# Editing a minibinder against a bacterial cupin

The surface this binder covers is a mixed one: an exposed strand with hydrophobic side chains, parts of a neighbouring sheet and short helices, and loops carrying both positive and negative charges. It belongs to a bacterial cupin domain-containing protein. Our 67-residue minibinder meets it with a short N-terminal strand, a loop and two helices.

Target sequence: MAIDWKREDSPKDGASALTEDTPSRPFVFDVSEIPGRTNIEILGDTEETAPLLEVLGRDLVTRTLVQTPTLCVYHETAAPGARVAPHRHGTHQVMYVLRGALFFGAKRVGPGMGYFTPDKPYSWRAGEAGAEWIEIHSGLAGIFTDPGGA

Starting binder: GVVALKQPGMSPEQAVEMAKRELERARRRLEELERSGASKAALKRARRTVSDRERILAFVERLERKQ

The predicted pose of the binder on its target:
Amino acid sequence: MAIDWKREDSPKDGASALTEDTPSRPFVFDVSEIPGRTNIEILGDTEETAPLLEVLGRDLVTRTLVQTPTLCVYHETAAPGARVAPHRHGTHQVMYVLRGALFFGAKRVGPGMGYFTPDKPYSWRAGEAGAEWIEIHSGLAGIFTDPGGA
Amino acid sequence: GVVALKQPGMSPEQAVEMAKRELERARRRLEELERSGASKAALKRARRTVSDRERILAFVERLERKQ
Repeated sequence: MAIDWKREDSPKDGASALTEDTPSRPFVFDVSEIPGRTNIEILGDTEETAPLLEVLGRDLVTRTLVQTPTLCVYHETAAPGARVAPHRHGTHQVMYVLRGALFFGAKRVGPGMGYFTPDKPYSWRAGEAGAEWIEIHSGLAGIFTDPGGA
Repeated sequence: GVVALKQPGMSPEQAVEMAKRELERARRRLEELERSGASKAALKRARRTVSDRERILAFVERLERKQ
């Protein structure tokens, strides 16, 4: 049996089915209680996804903190020397570094520093100690590698 | 270019519903800009957003059918 995402009963109170993909109340999250997923676990490792895995690499672990139609927030870790090839997500995006470093070209982004892209293609690499950051998107993030992208 | 959702940490049904709402919002925004005579740059960005949201929806619909 595959993972059964629907085993819980549908809500019958004020949390209607119309808002199940959007939190209806404030909540607290704790990264230590959220399981991480690798890019292979997220995308699968198939002929269709192999080009995406080449772009994103296999050395990232993602934890979902918030997902709504207008705000998605993730906790990310990257192994030492991890890198991604040029891509974009179809969103405005912030990356805010907690530990280690990310490099955008020659620019080092360390703890307390961040990176913003208004859906412009970008790439990065992690430093020798890896990196840990919070990643924020203005909605659901795709992975686009269009050759003629803006 | 290949499209996929960065983090599909919700059920396929929830992802489809969210993607539909984002696409509908993007289409309404484009219609507003067309009606108001917006700049070519604003129209280009809005059309790209619609196209991106259409591609995301197609991806998550495919995931839903394959589970």

All structures and binding effects here are computed rather than measured, so they may be mistaken. In each round, a script edits the best design so far, called the parent, and the variant is compared with it.

## Round 1: K6R/Q7A

The K6R/Q7A variant's affinity is estimated to be higher than the starting design's. In the binder's loop, R6 keeps the lysine's salt bridges to target E76 and E135 and adds a hydrogen bond to T62, plausibly through arginine's longer reach. A7 gives up most of the glutamine's packing, while binder P8 picks up target Y74. Either edit could be responsible, and both go into the new parent.

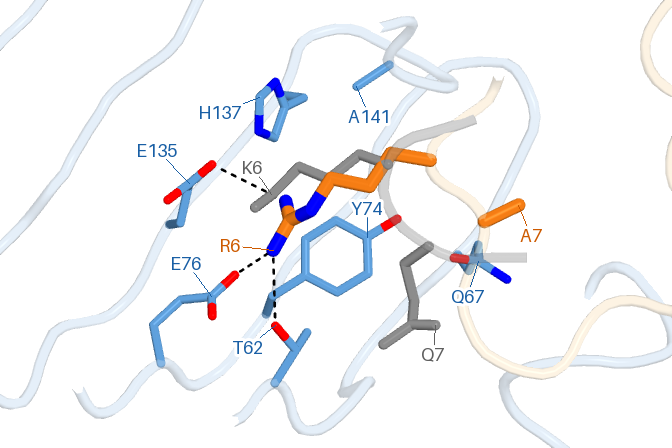
K6R/Q7A near target T62, Y74, E76 and E135, with old side chains in gray, new ones in orange and target residues in blue. Dashes in these pictures mark polar contacts in a single prediction; the text follows the consensus of the predictions, so the two can differ.

## Round 2: R6Y/I56V

R6Y/I56V appears to compromise predicted binding. Y6 still hydrogen-bonds to target T62 but has no charge to offer E76 and E135. On the second helix, the shorter V56 keeps target F144 and loses G142. The missing salt bridges are a likely cost, and the parent stays.

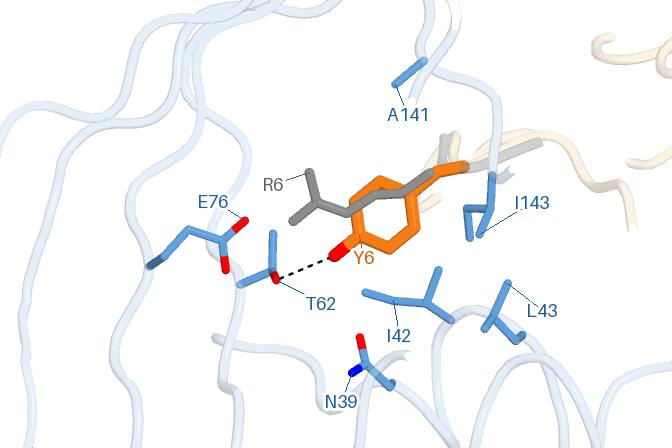
R6Y among target I42, T62, E76 and I143.

## Round 3: R25E/R53Y

For R25E/R53Y, the model expects binding to fall. On the first helix, E25 loses the arginine's contact with target T70. On the second, R53 donates hydrogen bonds to the backbone of target G90 and L140, whereas tyrosine only grazes L140.

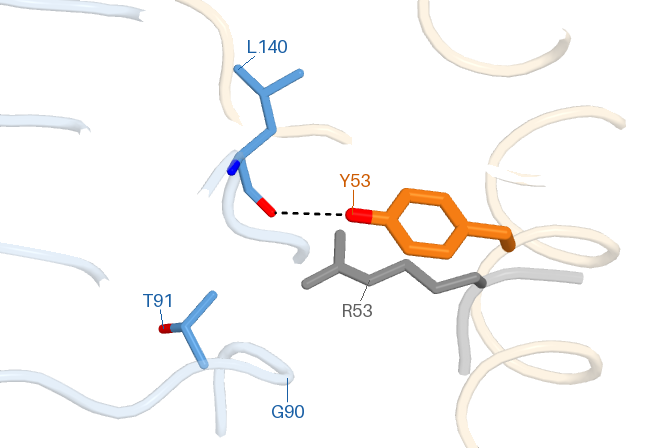
R53Y beside target G90, T91 and L140.

## Round 4: P8V/Q14M

With P8V/Q14M in place, the target is predicted to be engaged less well. V8 preserves the proline's packing on target I42 and Y74 and adds a backbone hydrogen bond to T64. M14 trades a hydrogen bond to the target's E20 backbone for packing on D21. That trade may hurt, as may losing proline's stiffening of the loop.

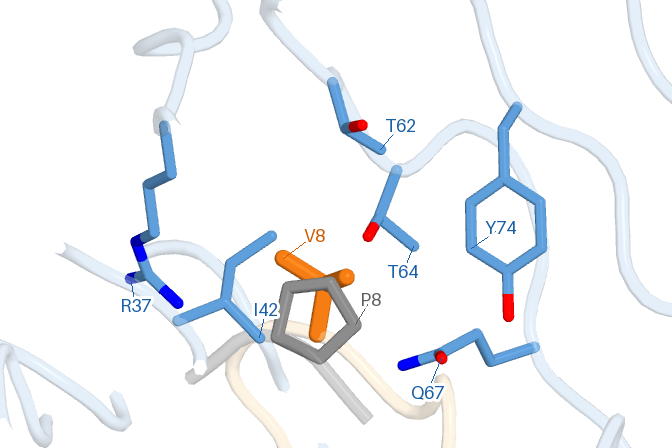
P8V near target I42, T64, Q67 and Y74.

## Round 5: A7L/Q14R

When A7L/Q14R is introduced, modelled binding declines. Despite its size, L7 only skims the target, much as alanine does. R14 lets go of target E20 and rests on D21 without forming a salt bridge, so the added charge seems to earn little.

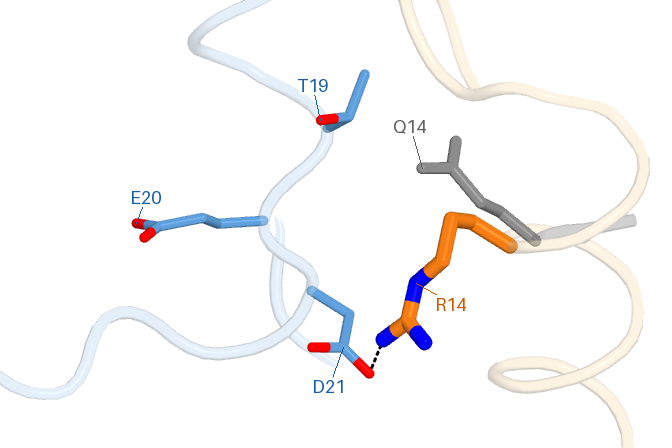
Q14R alongside target T19, E20 and D21.

## Round 6: G1E/M18I

Here is the prediction for G1E/M18I: binding is down. The binder's first residue makes little contact either way. On the first helix, M18 lies against target P69 and L140, while the shorter, branched isoleucine loses P69 and hardly reaches L140. Binder R6 and R53 also lose hydrogen bonds to target T62 and G90, respectively.

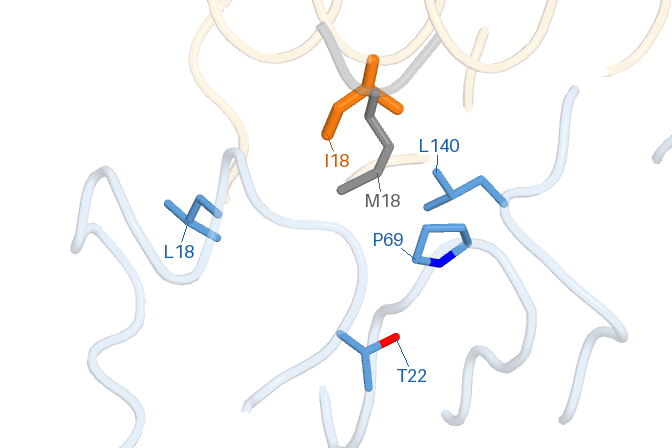
M18I facing target L18, P69 and L140.

## Round 7: A4V/G9D/S51Y

The A4V/G9D/S51Y variant's affinity is estimated to be far lower than the parent's. A4 pairs the binder's strand with target I143, backbone to backbone, and V4 loses that hydrogen bond here. D9 finds no lasting partner, while Y51 gains contact with target G149. Disturbed strand pairing is one possible cause.

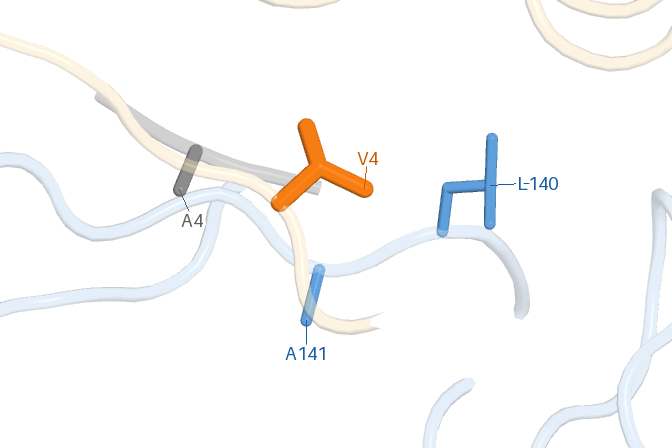
A4V near target L140 and A141, with the old binder overlaid on the new pose.

## Round 8: M10K/M18I

M10K/M18I appears neutral for predicted binding, so the parent stays. Position 10 switches from target Q67 to T19, and I18 again loses P69. Elsewhere, binder R6 exchanges target T62 for H137, and binder F59 and L63 gain packing. Either M18I costs little by itself or these shifts compensate for it.

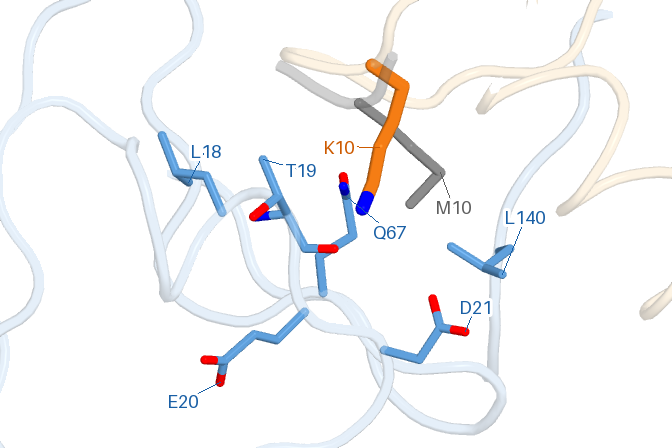
M10K near target T19, E20, D21 and Q67.

## Round 9: A4V/M18Y/R55Q

For A4V/M18Y/R55Q, the model expects binding to fall sharply. This time V4 keeps the strand pairing and packs against target L43, L52 and I143, and Y18 retains the methionine's partners. On the second helix, Q55 still touches target F144 but lacks the arginine's salt bridge to D146. That loss is a natural suspect, though A4V also appears in round 7's large drop.

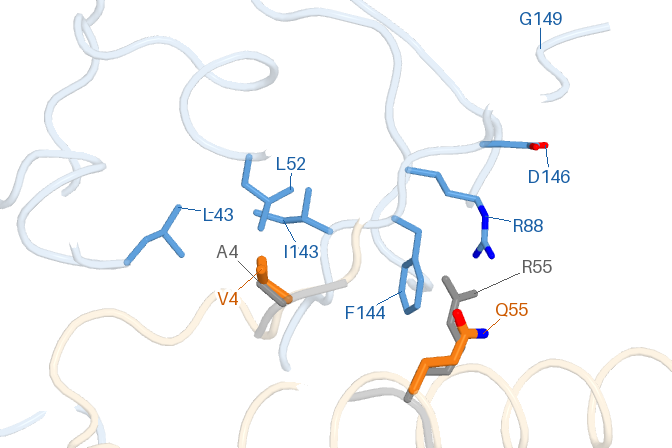
A4V and R55Q with target L43, L52, I143, F144 and D146.

## Round 10: R6K/D52Q

With R6K/D52Q in place, the target is predicted to be engaged far less well. K6 keeps the salt bridges to target E76 and E135 but loses T62. On the second helix, neutral Q52 gives up the aspartate's salt bridge to target R88 and most of its packing on F144. An acid seems useful here, although the lysine's return could share the blame.

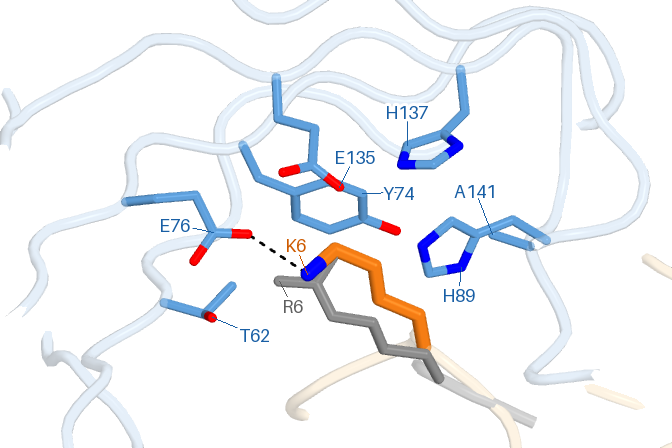
R6K among target T62, Y74, E76 and E135.

## Round 11: R6I/R25A

When R6I/R25A is introduced, modelled binding declines. I6 keeps the backbone hydrogen bond to target A141 and the packing on I143, but has no polar group for T62, E76 or E135. A25 loses target T70. As in round 2, an uncharged position 6 leaves the target's glutamates without their binder partner.

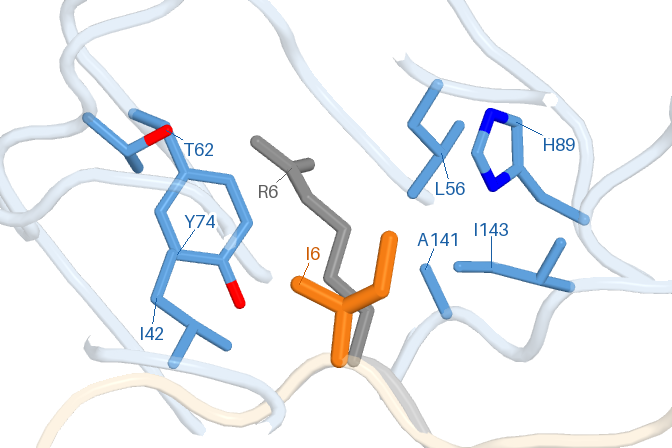
R6I near target T62, Y74, A141 and I143.

## Round 12: R25E/R55H

Here is the prediction for R25E/R55H: binding is down steeply. E25 again loses target T70. Histidine, shorter than arginine and mostly uncharged, misses target D146 and only brushes F144. R25E accompanies a smaller drop in round 3, which points toward position 55 without proving it.

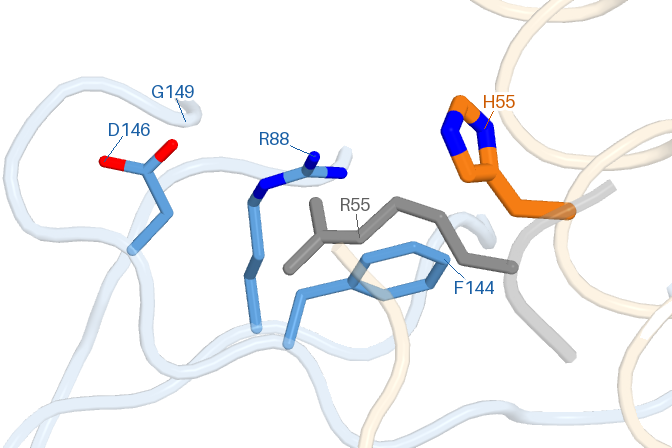
R55H beside target R88, F144 and D146.

## Round 13: G9A/R53Q/R55L

The G9A/R53Q/R55L variant's affinity is estimated to be far below the parent's. The model cannot place this binder with confidence, so there are no new contacts to interpret. The edits remove the arginines that hold the target's G90 and L140 backbone and its D146 side chain, which may leave the second helix poorly anchored.

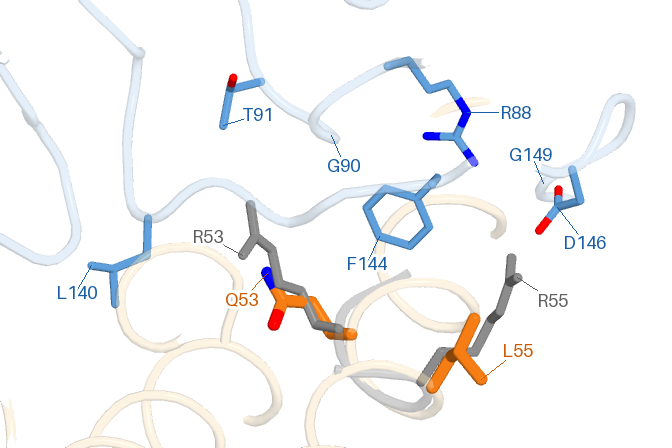
R53Q and R55L near target G90, L140, F144 and D146, with the variant superimposed on the parent's pose.

## Round 14: E22G/R55S/K66I

E22G/R55S/K66I appears to compromise predicted binding. G22 loses the packing on target P69 and L140, S55 loses D146 and most of F144, and I66 drops a faint contact with target E48. Binder V3 gains a backbone hydrogen bond to target I143, which might explain why this drop is milder than the others involving R55.

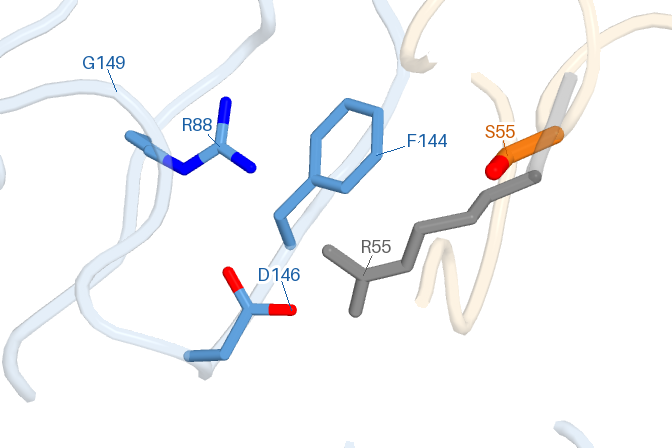
R55S beside target R88, F144 and D146.

## Round 15: V3L/R55L

For V3L/R55L, the model expects binding to fall a long way, and no reliable pose emerges. In the parent, both V3 and R55 lie against target F144. Leucine at 55 cannot pair with target D146, and its presence in round 13 as well makes it the likelier cause.

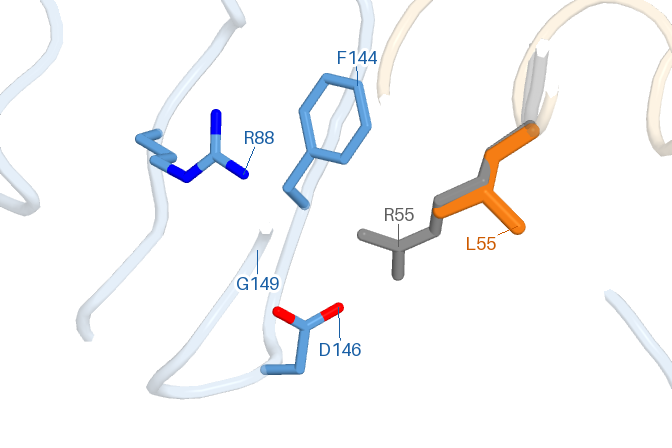
R55L near target F144 and D146, with the variant superimposed on the parent's pose.

## Round 16: Q14F/E22I/R48S

With Q14F/E22I/R48S in place, the target is predicted to be engaged better than by the parent. F14 leaves target E20 to pack on L18 and T19, and binder R21 gains a salt bridge to target D21. I22 keeps target P69 and L140, nonpolar neighbours that should suit it better than they suit glutamate.

On the second helix, S48 gives up a salt bridge to target D119, but removes a positive charge next to R88 and hydrogen-bonds to the G149 backbone. No edit can be credited alone, and all three carry into the new parent.

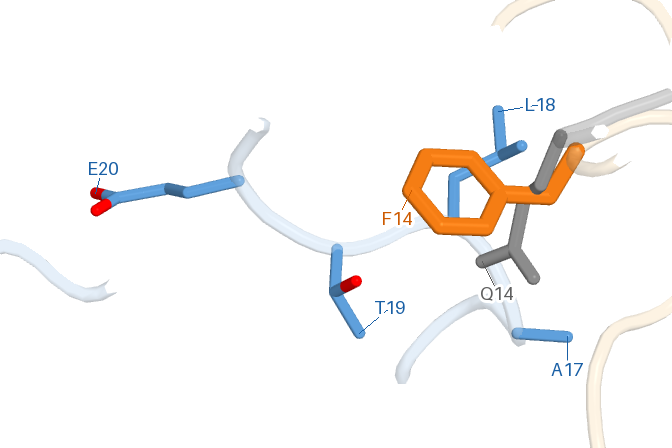
Q14F against target A17, L18, T19 and E20.

## Round 17: V3I/S11D/R45E

When V3I/S11D/R45E is introduced, modelled binding declines sharply. I3 still packs on target F144, and position 11 remains out of contact. E45 loses the arginine's packing on target A150, and binder R21 loses its salt bridge to target D21. These modest changes do not clearly explain so large a drop.

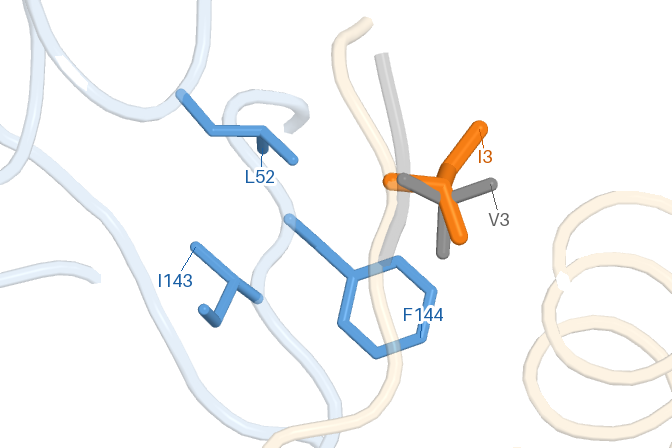
V3I near target L52, I143 and F144.

## Round 18: A7P/S11T/S48R

Here is the prediction for A7P/S11T/S48R: binding is down heavily. P7 scarcely meets the target, and T11 has no stable contact. R48 abandons target G149 and returns beside the like-charged R88, now without the D119 salt bridge. The pose shifts, and binder V2 loses target P51, L52 and T145. Charge repulsion or a proline-constrained loop could be responsible.

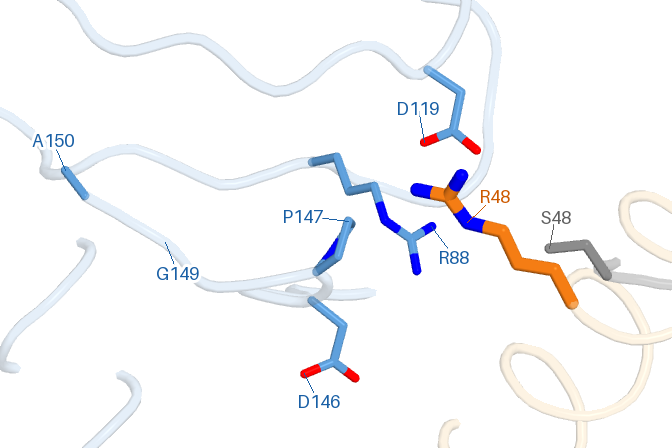
S48R among target R88, D119, G149 and A150.

## What this target wants

The best design overall is the round 16 variant, carrying K6R/Q7A/Q14F/E22I/R48S. Its predicted binding is far better than the starting design's, and its interface is modelled with confidence.

Final binder: GVVALRAPGMSPEFAVEMAKRILERARRRLEELERSGASKAALKRARSTVSDRERILAFVERLERKQ

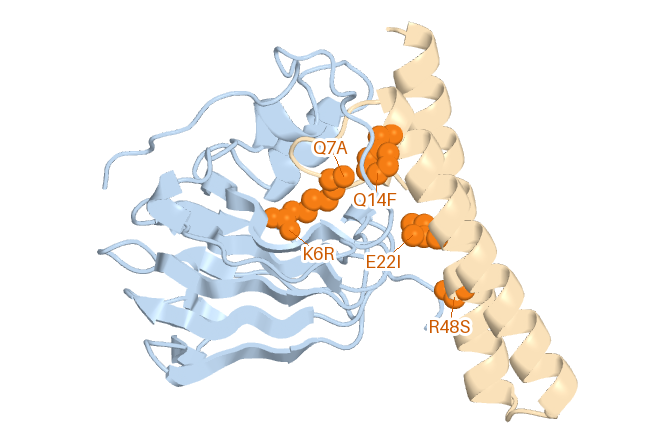
The final complex, with the target in pale blue, the binder in pale orange and side chains that differ from the start as orange spheres.

Since every round changes several residues, preferences at single positions are inferences. At the binder's N-terminus, the predictions favor a strand paired with target I143, with valine at 3 against F144 and a small alanine at 4. In the loop, they favor arginine at 6 for target E76, E135 and T62, followed by alanine and proline.

On the first helix, they favor hydrophobic side chains: phenylalanine at 14 for target L18 and T19, and methionine at 18 and isoleucine at 22 for P69 and L140. On the second, they favor aspartate at 52 for target R88, arginine at 53 for the G90 backbone, isoleucine at 56 for G142 and F144, and a small polar residue at 48 for G149. Arginine at 55, reaching across target F144 to D146, has the most consistent support, since every variant lacking it is predicted to bind less well.

The predictions argue against removing the charge from binder positions 6, 52 or 55. More tentatively, they also disfavor valine at 4 and a positive side chain at 48 beside the target's R88.